The target was bacterial ribosome recycling factor.

Target sequence: MTEERRHQLVKQVSEKVEEARIAMRNIRQDALKDAKRMKDNKELSEDDLKRVEKEIDGLMSKMQAQIDEAFKAKEKDVLTV

Starting antibody Fv, numbered sequentially along each chain: VH: QVQLVQSGAEVKKPGASVKVSCKASGYTFTKYEMNWVRQAPGQGLEWMGLIYAKIGRTNYAQKLQGRVTMTTDTSTSTAYMELRSLRSDDTAVYYCARLSPLGIGNYWGQGTLVTVSS VL: DIQMTQSPSSLSASVGDRVTITCKASQNINKYLGWYQQKPGKAPKRLIYSAYSLASGVPSRFSGSGSGTEFTLTISNLQPEDFATYYCQQDFFPPLTFGQGTKLEIK

Predicted structure:
Amino acid sequence: MTEERRHQLVKQVSEKVEEARIAMRNIRQDALKDAKRMKDNKELSEDDLKRVEKEIDGLMSKMQAQIDEAFKAKEKDVLTV
Amino acid sequence: QVQLVQSGAEVKKPGASVKVSCKASGYTFTKYEMNWVRQAPGQGLEWMGLIYAKIGRTNYAQKLQGRVTMTTDTSTSTAYMELRSLRSDDTAVYYCARLSPLGIGNYWGQGTLVTVSS
Amino acid sequence: DIQMTQSPSSLSASVGDRVTITCKASQNINKYLGWYQQKPGKAPKRLIYSAYSLASGVPSRFSGSGSGTEFTLTISNLQPEDFATYYCQQDFFPPLTFGQGTKLEIK
């Protein structure tokens, strides 16, 4: 693999990681906003809101780990040629 | 090469607004978030917020909610940070920064000094 | 919001020394912590990402460790150019908060 091709692959992978993390953050922001609205409308208690927020962050942490693993695997492939 | 070039220093009076620009080059502007970070004289770094350039989605530090607006112009690859109702403790150097994770490039503008004095 | 607390706030050391700076997060941030160096009049420079990974071009005398809520930056064989202010920053979720900083001064 040429050095030029390696740089192109790193750039492409970097952009995909950014897009994935941004999509994750947008979903999290929307979910938290919806949960807050439901608490303000008394569809959730304050304790329910805290529980939902914890569950959302737990799910996001799992997704972030999956993105990290995918990036690490692809970076290794680029470097082993 | 990635560059972030900011607008020049500004002097403002309390109650005024300031709008700092940050022109990006060397990367696909719409694929990354732009962060704004400020630093008062002799003080530490304070994260102000970020904007995702593609759709204009923002996330602001709670302390600044209601006073800050971050925008972009994707046709010129430029990010903007506007701070309203200025106070003397808003005197700081304001940085734009691309703060990407996982060893992906981390880039800072040169900083813009905003001085708020009566 | 996640609060980041650094210690010490300042320290003095000599060239050749080994120094450590700690950072404590108010909640579990896994490994999503960066270390930054800042010299007067300059923008910060990232030294460490993901708690322990060295950024490109950063000397190997810098190292990071920790996970969860407690993290350490170690500078071995301190050089004259290492006298600066150091910040941790969490990048787990916005707000992407910084520690208050640690000023490293020459003795």
């Amino acid at each position: 693999m040429t050095e030029e091709r390696r740089h192109q692959l790193v750039k492409q992978v970097s952009e995909k990681v950014e897009e994935a993390r941004i999509a994750m953050r947008n979903i999290r922001q929307d979910a938290l906003k919806d949960a807050k609205r439901m608490k303000d409308n008394k569809e959730l208690s304050e304790d329910d809101l805290k529980r939902v927020e914890k569950e959302i962050d737990g799910l996001m942490s799992k997704m972030q780990a999956q993105i990290d693993e995918a990036f690490k695997a692809k970076e290794k492939d680029v470097l082993t040629v | 090469q990635v560059q972030l070039v900011q607008s020049g220093a500004e002097v403002k009076k309390p109650g005024a607004s300031v709008k700092v620009s940050c022109k990006a080059s060397g990367y696909t502007f719409t694929k990354y978030e732009m962060n704004w970070v400020r630093q008062a004289p002799g003080q530490g770094l304070e994260w102000m917020g970020l904007i995702y350039a593609k759709i204009g989605r923002t996330n602001y530090a709670q302390k600044l909610q209601g006073r800050v607006t971050m925008t972009t112009d994707t046709s010129t690859s430029t990010a903007y940070m506007e701070l309203r109702s200025l106070r003397s403790d808003d005197t700081a150097v304001y940085y734009c920064a691309r703060l990407s994770p996982l060893g992906i490039g981390n880039y800072w503008g040169q900083g813009t000094l905003v001085t708020v004095s009566s | 919001d996640i609060q980041m607390t650094q210690s010490p706030s300042s320290l003095s050391a000599s060239v050749g020394d080994r120094v450590t700076i700690t950072c404590k997060a108010s909640q579990n941030i896994n490994k999503y912590l960066g270390w930054y160096q800042q010299k007067p009049g300059k923008a910060p420079k990232r030294l460490i990402y993901s708690a322990y990974s060295l950024a490109s071009g950063v000397p190997s005398r810098f190292s990071g460790s920790g996970s969860g809520t407690e993290f350490t930056l170690t500078i071995s064989n301190l050089q004259p150019e290492d006298f600066a202010t150091y910040y941790c920053q969490q990048d787990f979720f916005p707000p992407l908060t910084f520690g208050q900083g640690t000023k490293l001064e020459i003795k």

All structures and outcomes here were computed rather than measured, and real binding may differ.

## Round 1: heavy-chain K31 and light-chain P94

Heavy-chain K31->N and light-chain P94->N weakened the modelled interaction, so the starting design remained the template, the best design so far. The lysine had formed salt bridges with target E15 and E19, whereas the neutral asparagine only grazed target I22. Light-chain N94 traded the proline's contact with target R25 for a backbone hydrogen bond to target Q29. Lost charge pairing was a plausible cause, although neither substitution was tested alone.

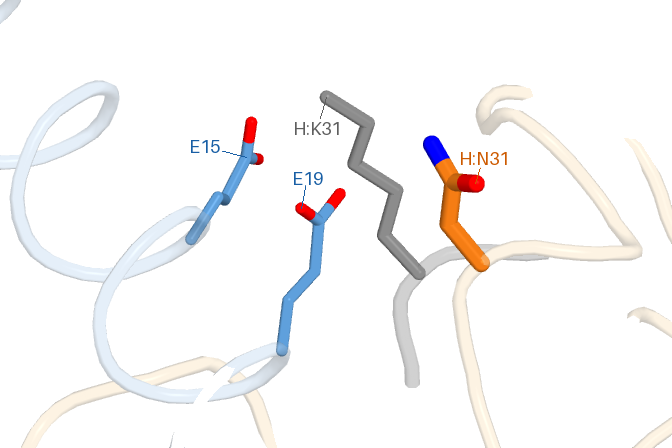
Heavy-chain K31->N near target E15 and E19, with the old side chain gray, the new one orange and target residues blue. Only one of the repeated predictions is pictured each time, with dashes for its possible hydrogen bonds; the discussion ignores those that don't recur across predictions.

## Round 2: heavy-chain Y32

With heavy-chain Y32->N, the modelled interaction became weaker. This CDR-H1 tyrosine had rested against target E15 and E18, and the variant could not be placed reliably on the target. A small amide probably could not replace the broad surface that an aromatic ring offers to glutamate side chains.

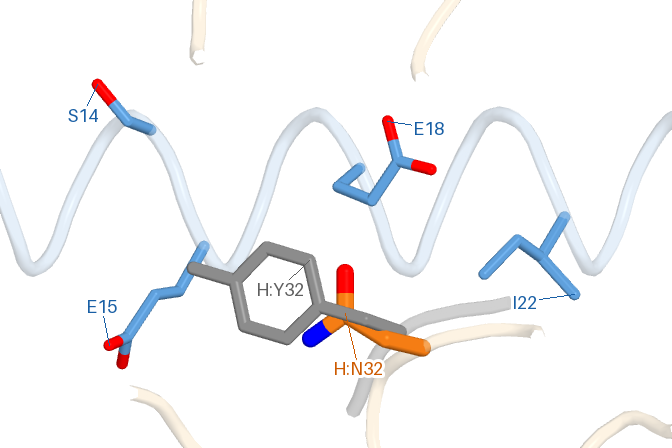
Heavy-chain Y32->N with target S14, E15, E18 and I22.

## Round 3: heavy-chain E33 and S100

Combining heavy-chain E33->D and S100->T made the modelled interaction much weaker. In the template, heavy-chain E33 touched target I22 and formed a salt bridge with target R25, while heavy-chain S100 hydrogen-bonded to target E18. The variant had no dependable binding geometry. Aspartate keeps the charge but shortens its reach, and threonine crowds the hydroxyl with a methyl group, so either seemingly conservative substitution might have upset a close fit.

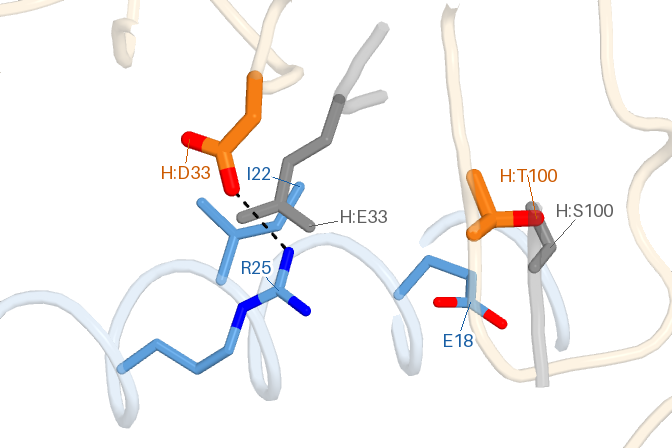
Heavy-chain E33->D and S100->T beside target E18, I22 and R25.

## Round 4: light-chain Y32

Light-chain Y32->N left the modelled interaction essentially unchanged, and the template was retained. The CDR-L1 tyrosine had lain against target Q64 and D68, hydrogen-bonding to the latter. Asparagine instead formed hydrogen bonds to target R21 and Q64. These polar contacts may have compensated for the missing ring.

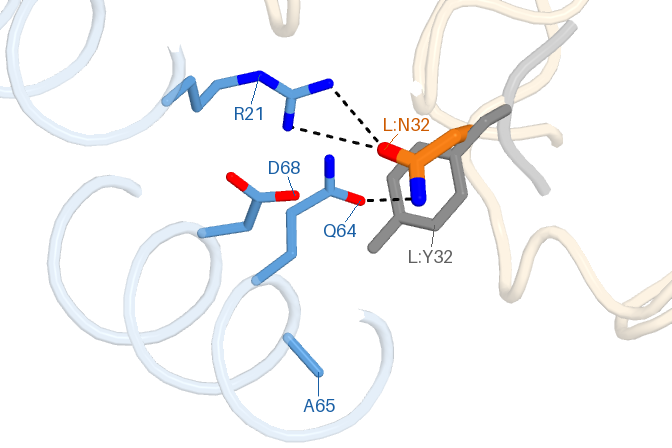
Light-chain Y32->N among target R21, Q64, A65 and D68.

## Round 5: heavy-chain I104 and light-chain Y32

Heavy-chain I104->T with light-chain Y32->D made little difference to the modelled interaction, and neither was kept. Threonine stayed against target S14 and reached E15, but gave up the isoleucine's hydrophobic contacts with target V17 and F71. The aspartate formed a salt bridge with target R21 while sitting near the similarly charged target D68. The new attraction may have been offset by repulsion and lost nonpolar contact.

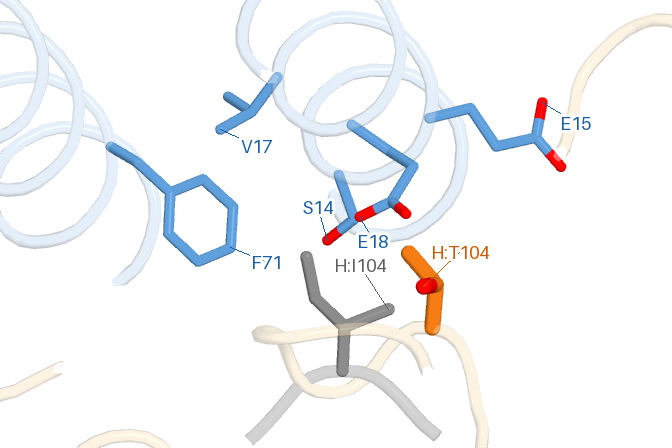
Heavy-chain I104->T with target S14, E15, V17, E18 and F71.

## Round 6: heavy-chain L102

After heavy-chain L102->K, the modelled interaction was about as strong as before, and the template stood. The CDR-H3 leucine had leaned on target D68 and F71, and lysine replaced those contacts with a salt bridge to D68. Nearby, heavy-chain I104 lost touch with target V17. Charged groups must shed water to pair, which may explain why this exchange brought no net benefit.

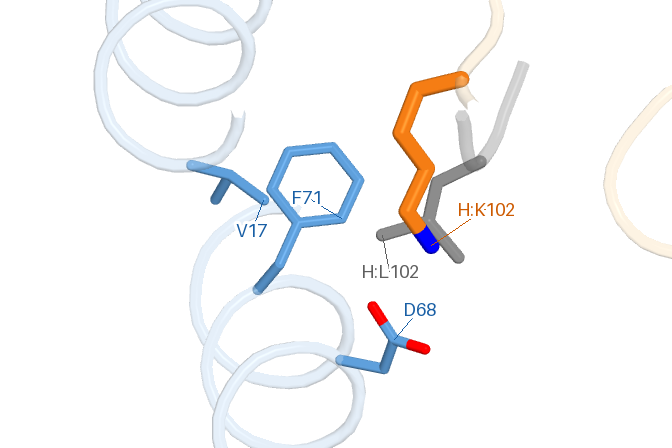
Heavy-chain L102->K near target V17, D68 and F71.

## Round 7: light-chain F92

Light-chain F92->L strengthened the modelled interaction, and the variant became the template. Phenylalanine at this CDR-L3 position had contacted target S61. Leucine settled against target Q64, and its backbone formed a hydrogen bond to target R25. The smaller, still hydrophobic side chain may have let the loop sit more favorably, an example of how a substitution can act through the main chain.

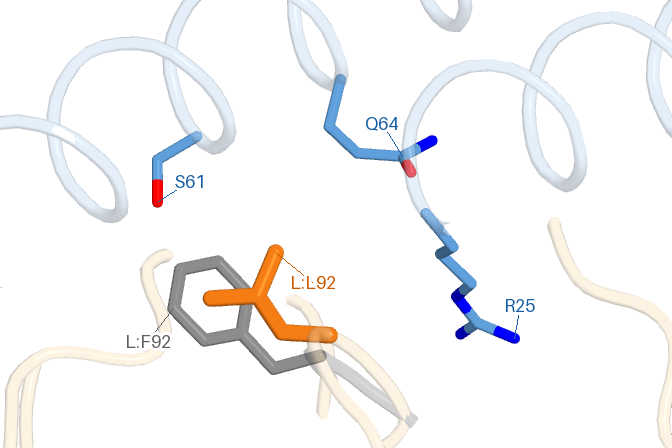
Light-chain F92->L beside target R25, S61 and Q64.

## Round 8: heavy-chain I104

The modelled interaction held steady with heavy-chain I104->Y, and the template stayed as it was. Tyrosine preserved the contacts with target S14 and F71, lost that with V17, and hydrogen-bonded to target E18. Heavy-chain S100 meanwhile lost its own bond to that glutamate, so one hydroxyl apparently just took over from another.

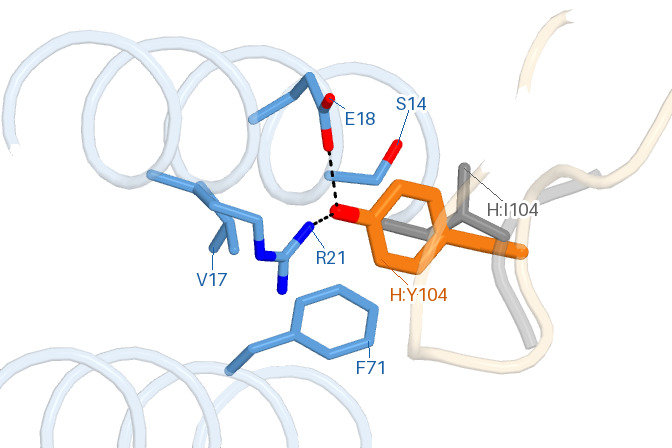
Heavy-chain I104->Y among target S14, V17, E18, R21 and F71.

## Round 9: heavy-chain P101

Heavy-chain P101->V had no appreciable effect on the modelled interaction and was not adopted. Proline had rested against target R21, whereas valine found no consistent partner. Light-chain D91 gained a backbone hydrogen bond to the same arginine, which may have made up for the loss.

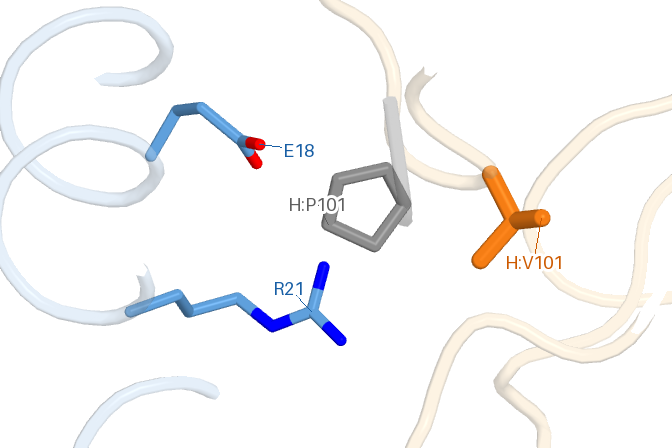
Heavy-chain P101->V near target E18 and R21.

## Round 10: heavy-chain Y52

Heavy-chain Y52->F produced a modelled interaction comparable to the template's, and tyrosine was retained. Both rings lay against target I22 from this CDR-H2 position, suggesting that the hydroxyl contributed little.

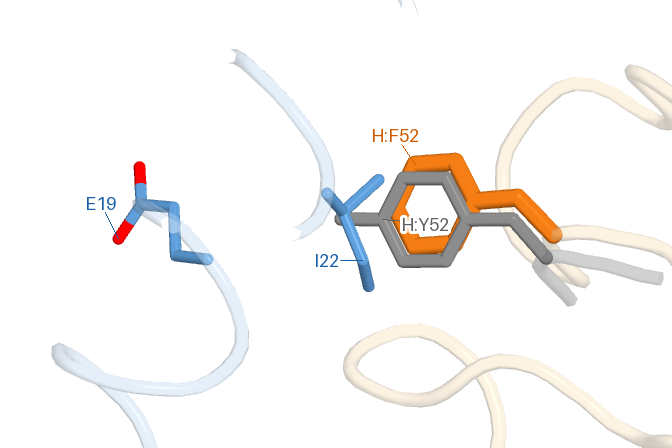
Heavy-chain Y52->F beside target E19 and I22.

## Round 11: heavy-chain R57 and light-chain F93

When heavy-chain R57->Y was paired with light-chain F93->E, the modelled interaction weakened sharply. The arginine had hydrogen-bonded to target N26 and Q29 and formed a salt bridge with target D30. The phenylalanine had covered target R28, D57 and M60. No reliable arrangement emerged for the variant, so the damage could have come from losing the polar network, the aromatic contact or both.

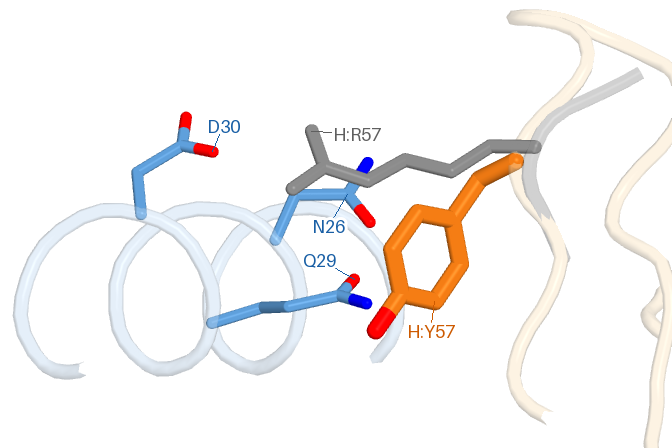
Heavy-chain R57->Y, laid onto the earlier design's pose, with target N26, Q29 and D30.

## Round 12: heavy-chain Y52 and L102

Heavy-chain Y52->K and L102->M gave a much weaker modelled interaction. Lysine still touched target I22 and added a hydrogen bond to target N26, but heavy-chain R57 lost its bond to that residue. Methionine kept the contact with target F71 but not D68, and light-chain F93 parted from target M60. These modest shifts did not readily explain so large a decline. Replacing a ring with a positive charge in the same loop as heavy-chain R57 may have contributed.

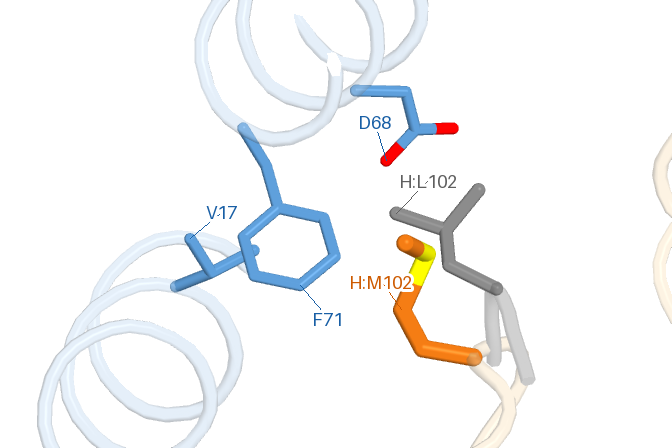
Heavy-chain L102->M near target V17, D68 and F71.

## Round 13: heavy-chain Y52 and light-chain F93

With heavy-chain Y52->W and light-chain F93->E, the modelled interaction became far weaker. Tryptophan extended the ring's contact from target I22 to A23 and N26. Glutamate formed a salt bridge with target R28, but abandoned target M60 and brought negative charge close to target D57. Light-chain L92 also lost its contacts with target R25 and Q64. Both variants carrying this glutamate fared badly, making it the likelier cause, though it was never tested alone.

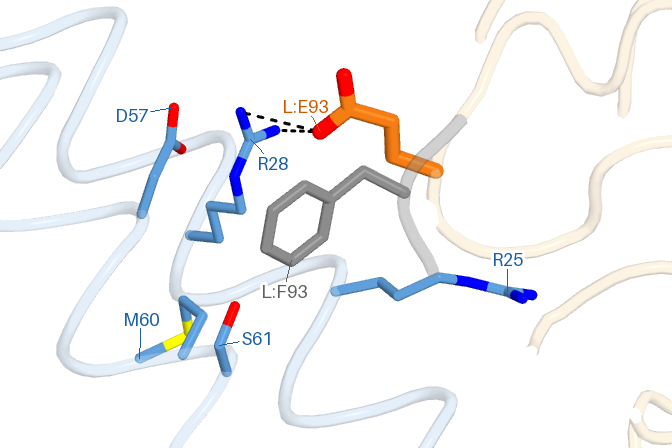
Light-chain F93->E among target R25, R28, D57, M60 and S61.

## Round 14: heavy-chain T28 and light-chain Q27

Heavy-chain T28->H together with light-chain Q27->L weakened the modelled interaction. Histidine preserved the threonine's hydrogen bond to target E15. The glutamine had only brushed target D57, and leucine made no persistent contact. Elsewhere, heavy-chain S100 lost its hydrogen bond to target E18, while light-chain Y32 gained one to the backbone of target A65. The contacts offered no clear explanation.

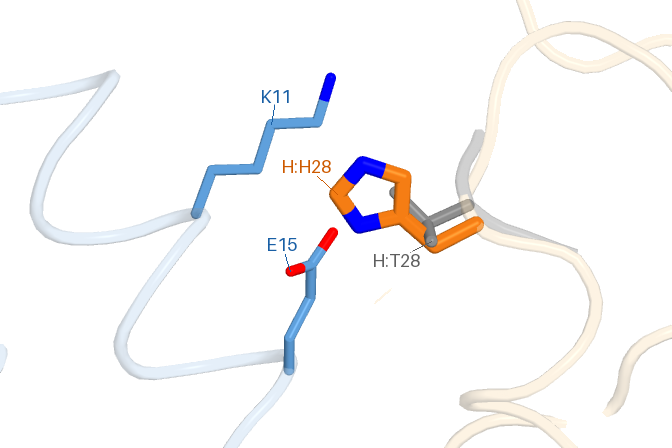
Heavy-chain T28->H beside target K11 and E15.

## Round 15: light-chain Y49 and F93

Light-chain Y49->D and F93->N led to a weaker modelled interaction. Framework position 49 had no stable contact with the target before or after. Asparagine at position 93 still touched target R28, but no longer reached D57 or M60. This again suggested that the patch suited a large nonpolar side chain, although an indirect effect of the framework substitution could not be excluded.

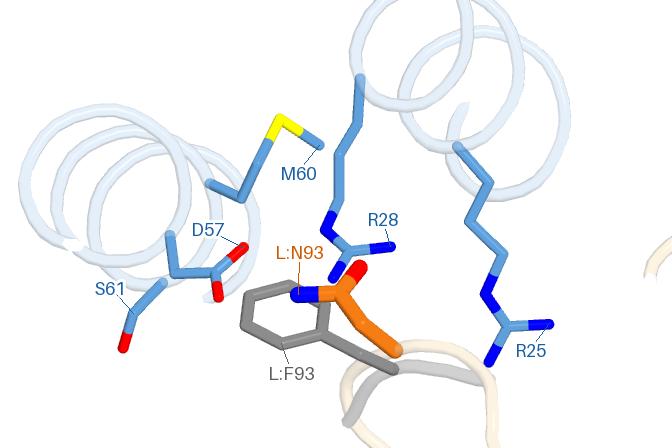
Light-chain F93->N with target R25, R28, D57, M60 and S61.

## Round 16: heavy-chain I104 and light-chain Y32

Heavy-chain I104->Y with light-chain Y32->D made the modelled interaction stronger, and both entered the template. The aspartate exchanged the old ring's contacts with target Q64 and D68 for a salt bridge with target R21, despite the nearby negative charge of D68. The new tyrosine lay against target K11, away from the isoleucine's partners S14, V17 and F71. Other CDR-H3 contacts shifted too: heavy-chain R98 formed a salt bridge with target E18, heavy-chain P101 touched the same glutamate, and heavy-chain L102 reached target S14. Heavy-chain K31 and Y32 no longer lay against target E15.

The tyrosine alone had been neutral in round 8, as had the aspartate alongside threonine on the earlier template in round 5. The gain may therefore have depended on the combination, although the aspartate was never tried by itself.

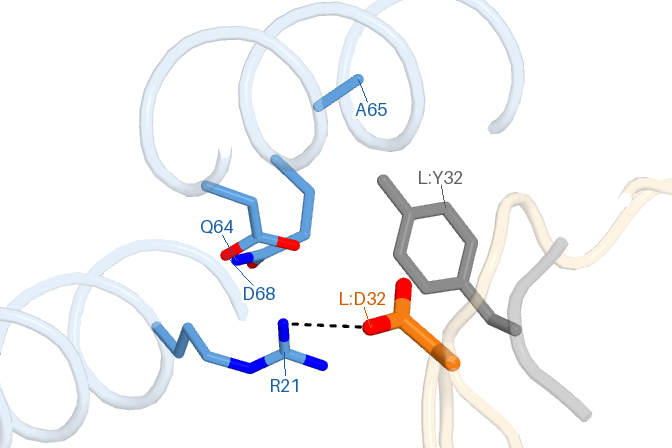
Light-chain Y32->D among target R21, Q64, A65 and D68.

## Round 17: heavy-chain L102 and Y104

Heavy-chain L102->R and Y104->T left the modelled interaction much the same and were not carried forward. Arginine kept the contact with target F71 and paired with target D68, but gave up S14 and V17. Threonine touched target S14 in place of K11. Heavy-chain K31 gained a salt bridge with target E15, while heavy-chain R98, S100 and P101 all lost their contacts with target E18. Gains and losses apparently cancelled.

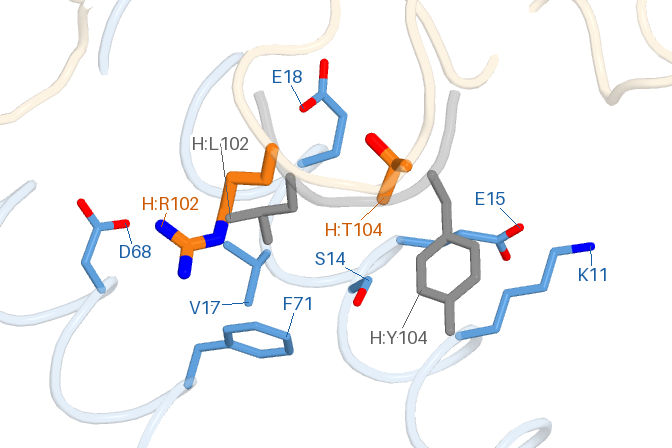
Heavy-chain L102->R and Y104->T with target K11, S14, E15, V17, E18, D68 and F71.

## The final design and the target's preferences

The best design came from round 16 and carried light-chain F92->L, light-chain Y32->D and heavy-chain I104->Y. Its modelled interaction was much stronger than that of the starting design, and its interface was predicted with moderate confidence.

Final sequence: VH: QVQLVQSGAEVKKPGASVKVSCKASGYTFTKYEMNWVRQAPGQGLEWMGLIYAKIGRTNYAQKLQGRVTMTTDTSTSTAYMELRSLRSDDTAVYYCARLSPLGYGNYWGQGTLVTVSS VL: DIQMTQSPSSLSASVGDRVTITCKASQNINKDLGWYQQKPGKAPKRLIYSAYSLASGVPSRFSGSGSGTEFTLTISNLQPEDFATYYCQQDLFPPLTFGQGTKLEIK

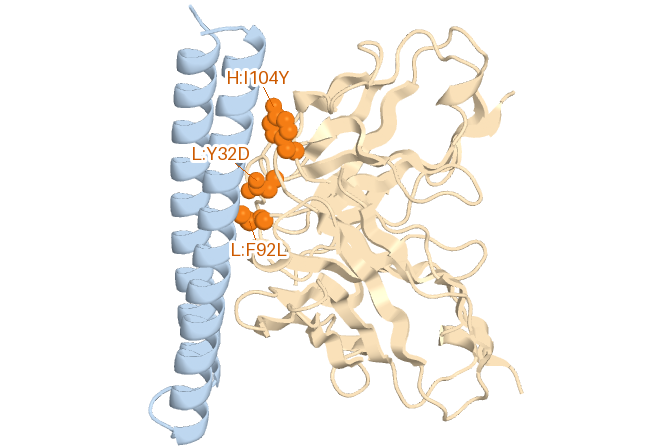
The whole final complex, with the target pale blue, the binder pale orange and side chains that differ from the start as orange spheres.

The predictions favored a binder that matched the charges along this helical surface. Acidic light-chain D32 and heavy-chain E33 met target R21 and R25, while basic heavy-chain R98 and K31 met target E18 and E19. Heavy-chain S100 and R57 added hydrogen bonds to target E18 and N26. The case for most of these rested on contacts and paired substitutions.

Around those polar pairs, the predictions favored aromatic rings at heavy-chain 32, against target E18, and probably at light-chain 93, over target R28, D57 and M60. Leucine was preferred to phenylalanine at light-chain 92, and tyrosine at heavy-chain 104 was favored in company with light-chain D32. Either tyrosine or phenylalanine served at heavy-chain 52, against target I22. Heavy-chain 101 tolerated valine, and heavy-chain 102 accepted leucine or a long basic side chain.

The predictions argued against asparagine at heavy-chain 32 and, less certainly, against acidic or small polar residues at light-chain 93, removing the charges of heavy-chain K31 or R57, and the heavy-chain pairs E33->D with S100->T and Y52->K with L102->M. A new salt bridge or hydrogen bond did not guarantee a stronger modelled interaction, probably because it so often displaced an existing contact.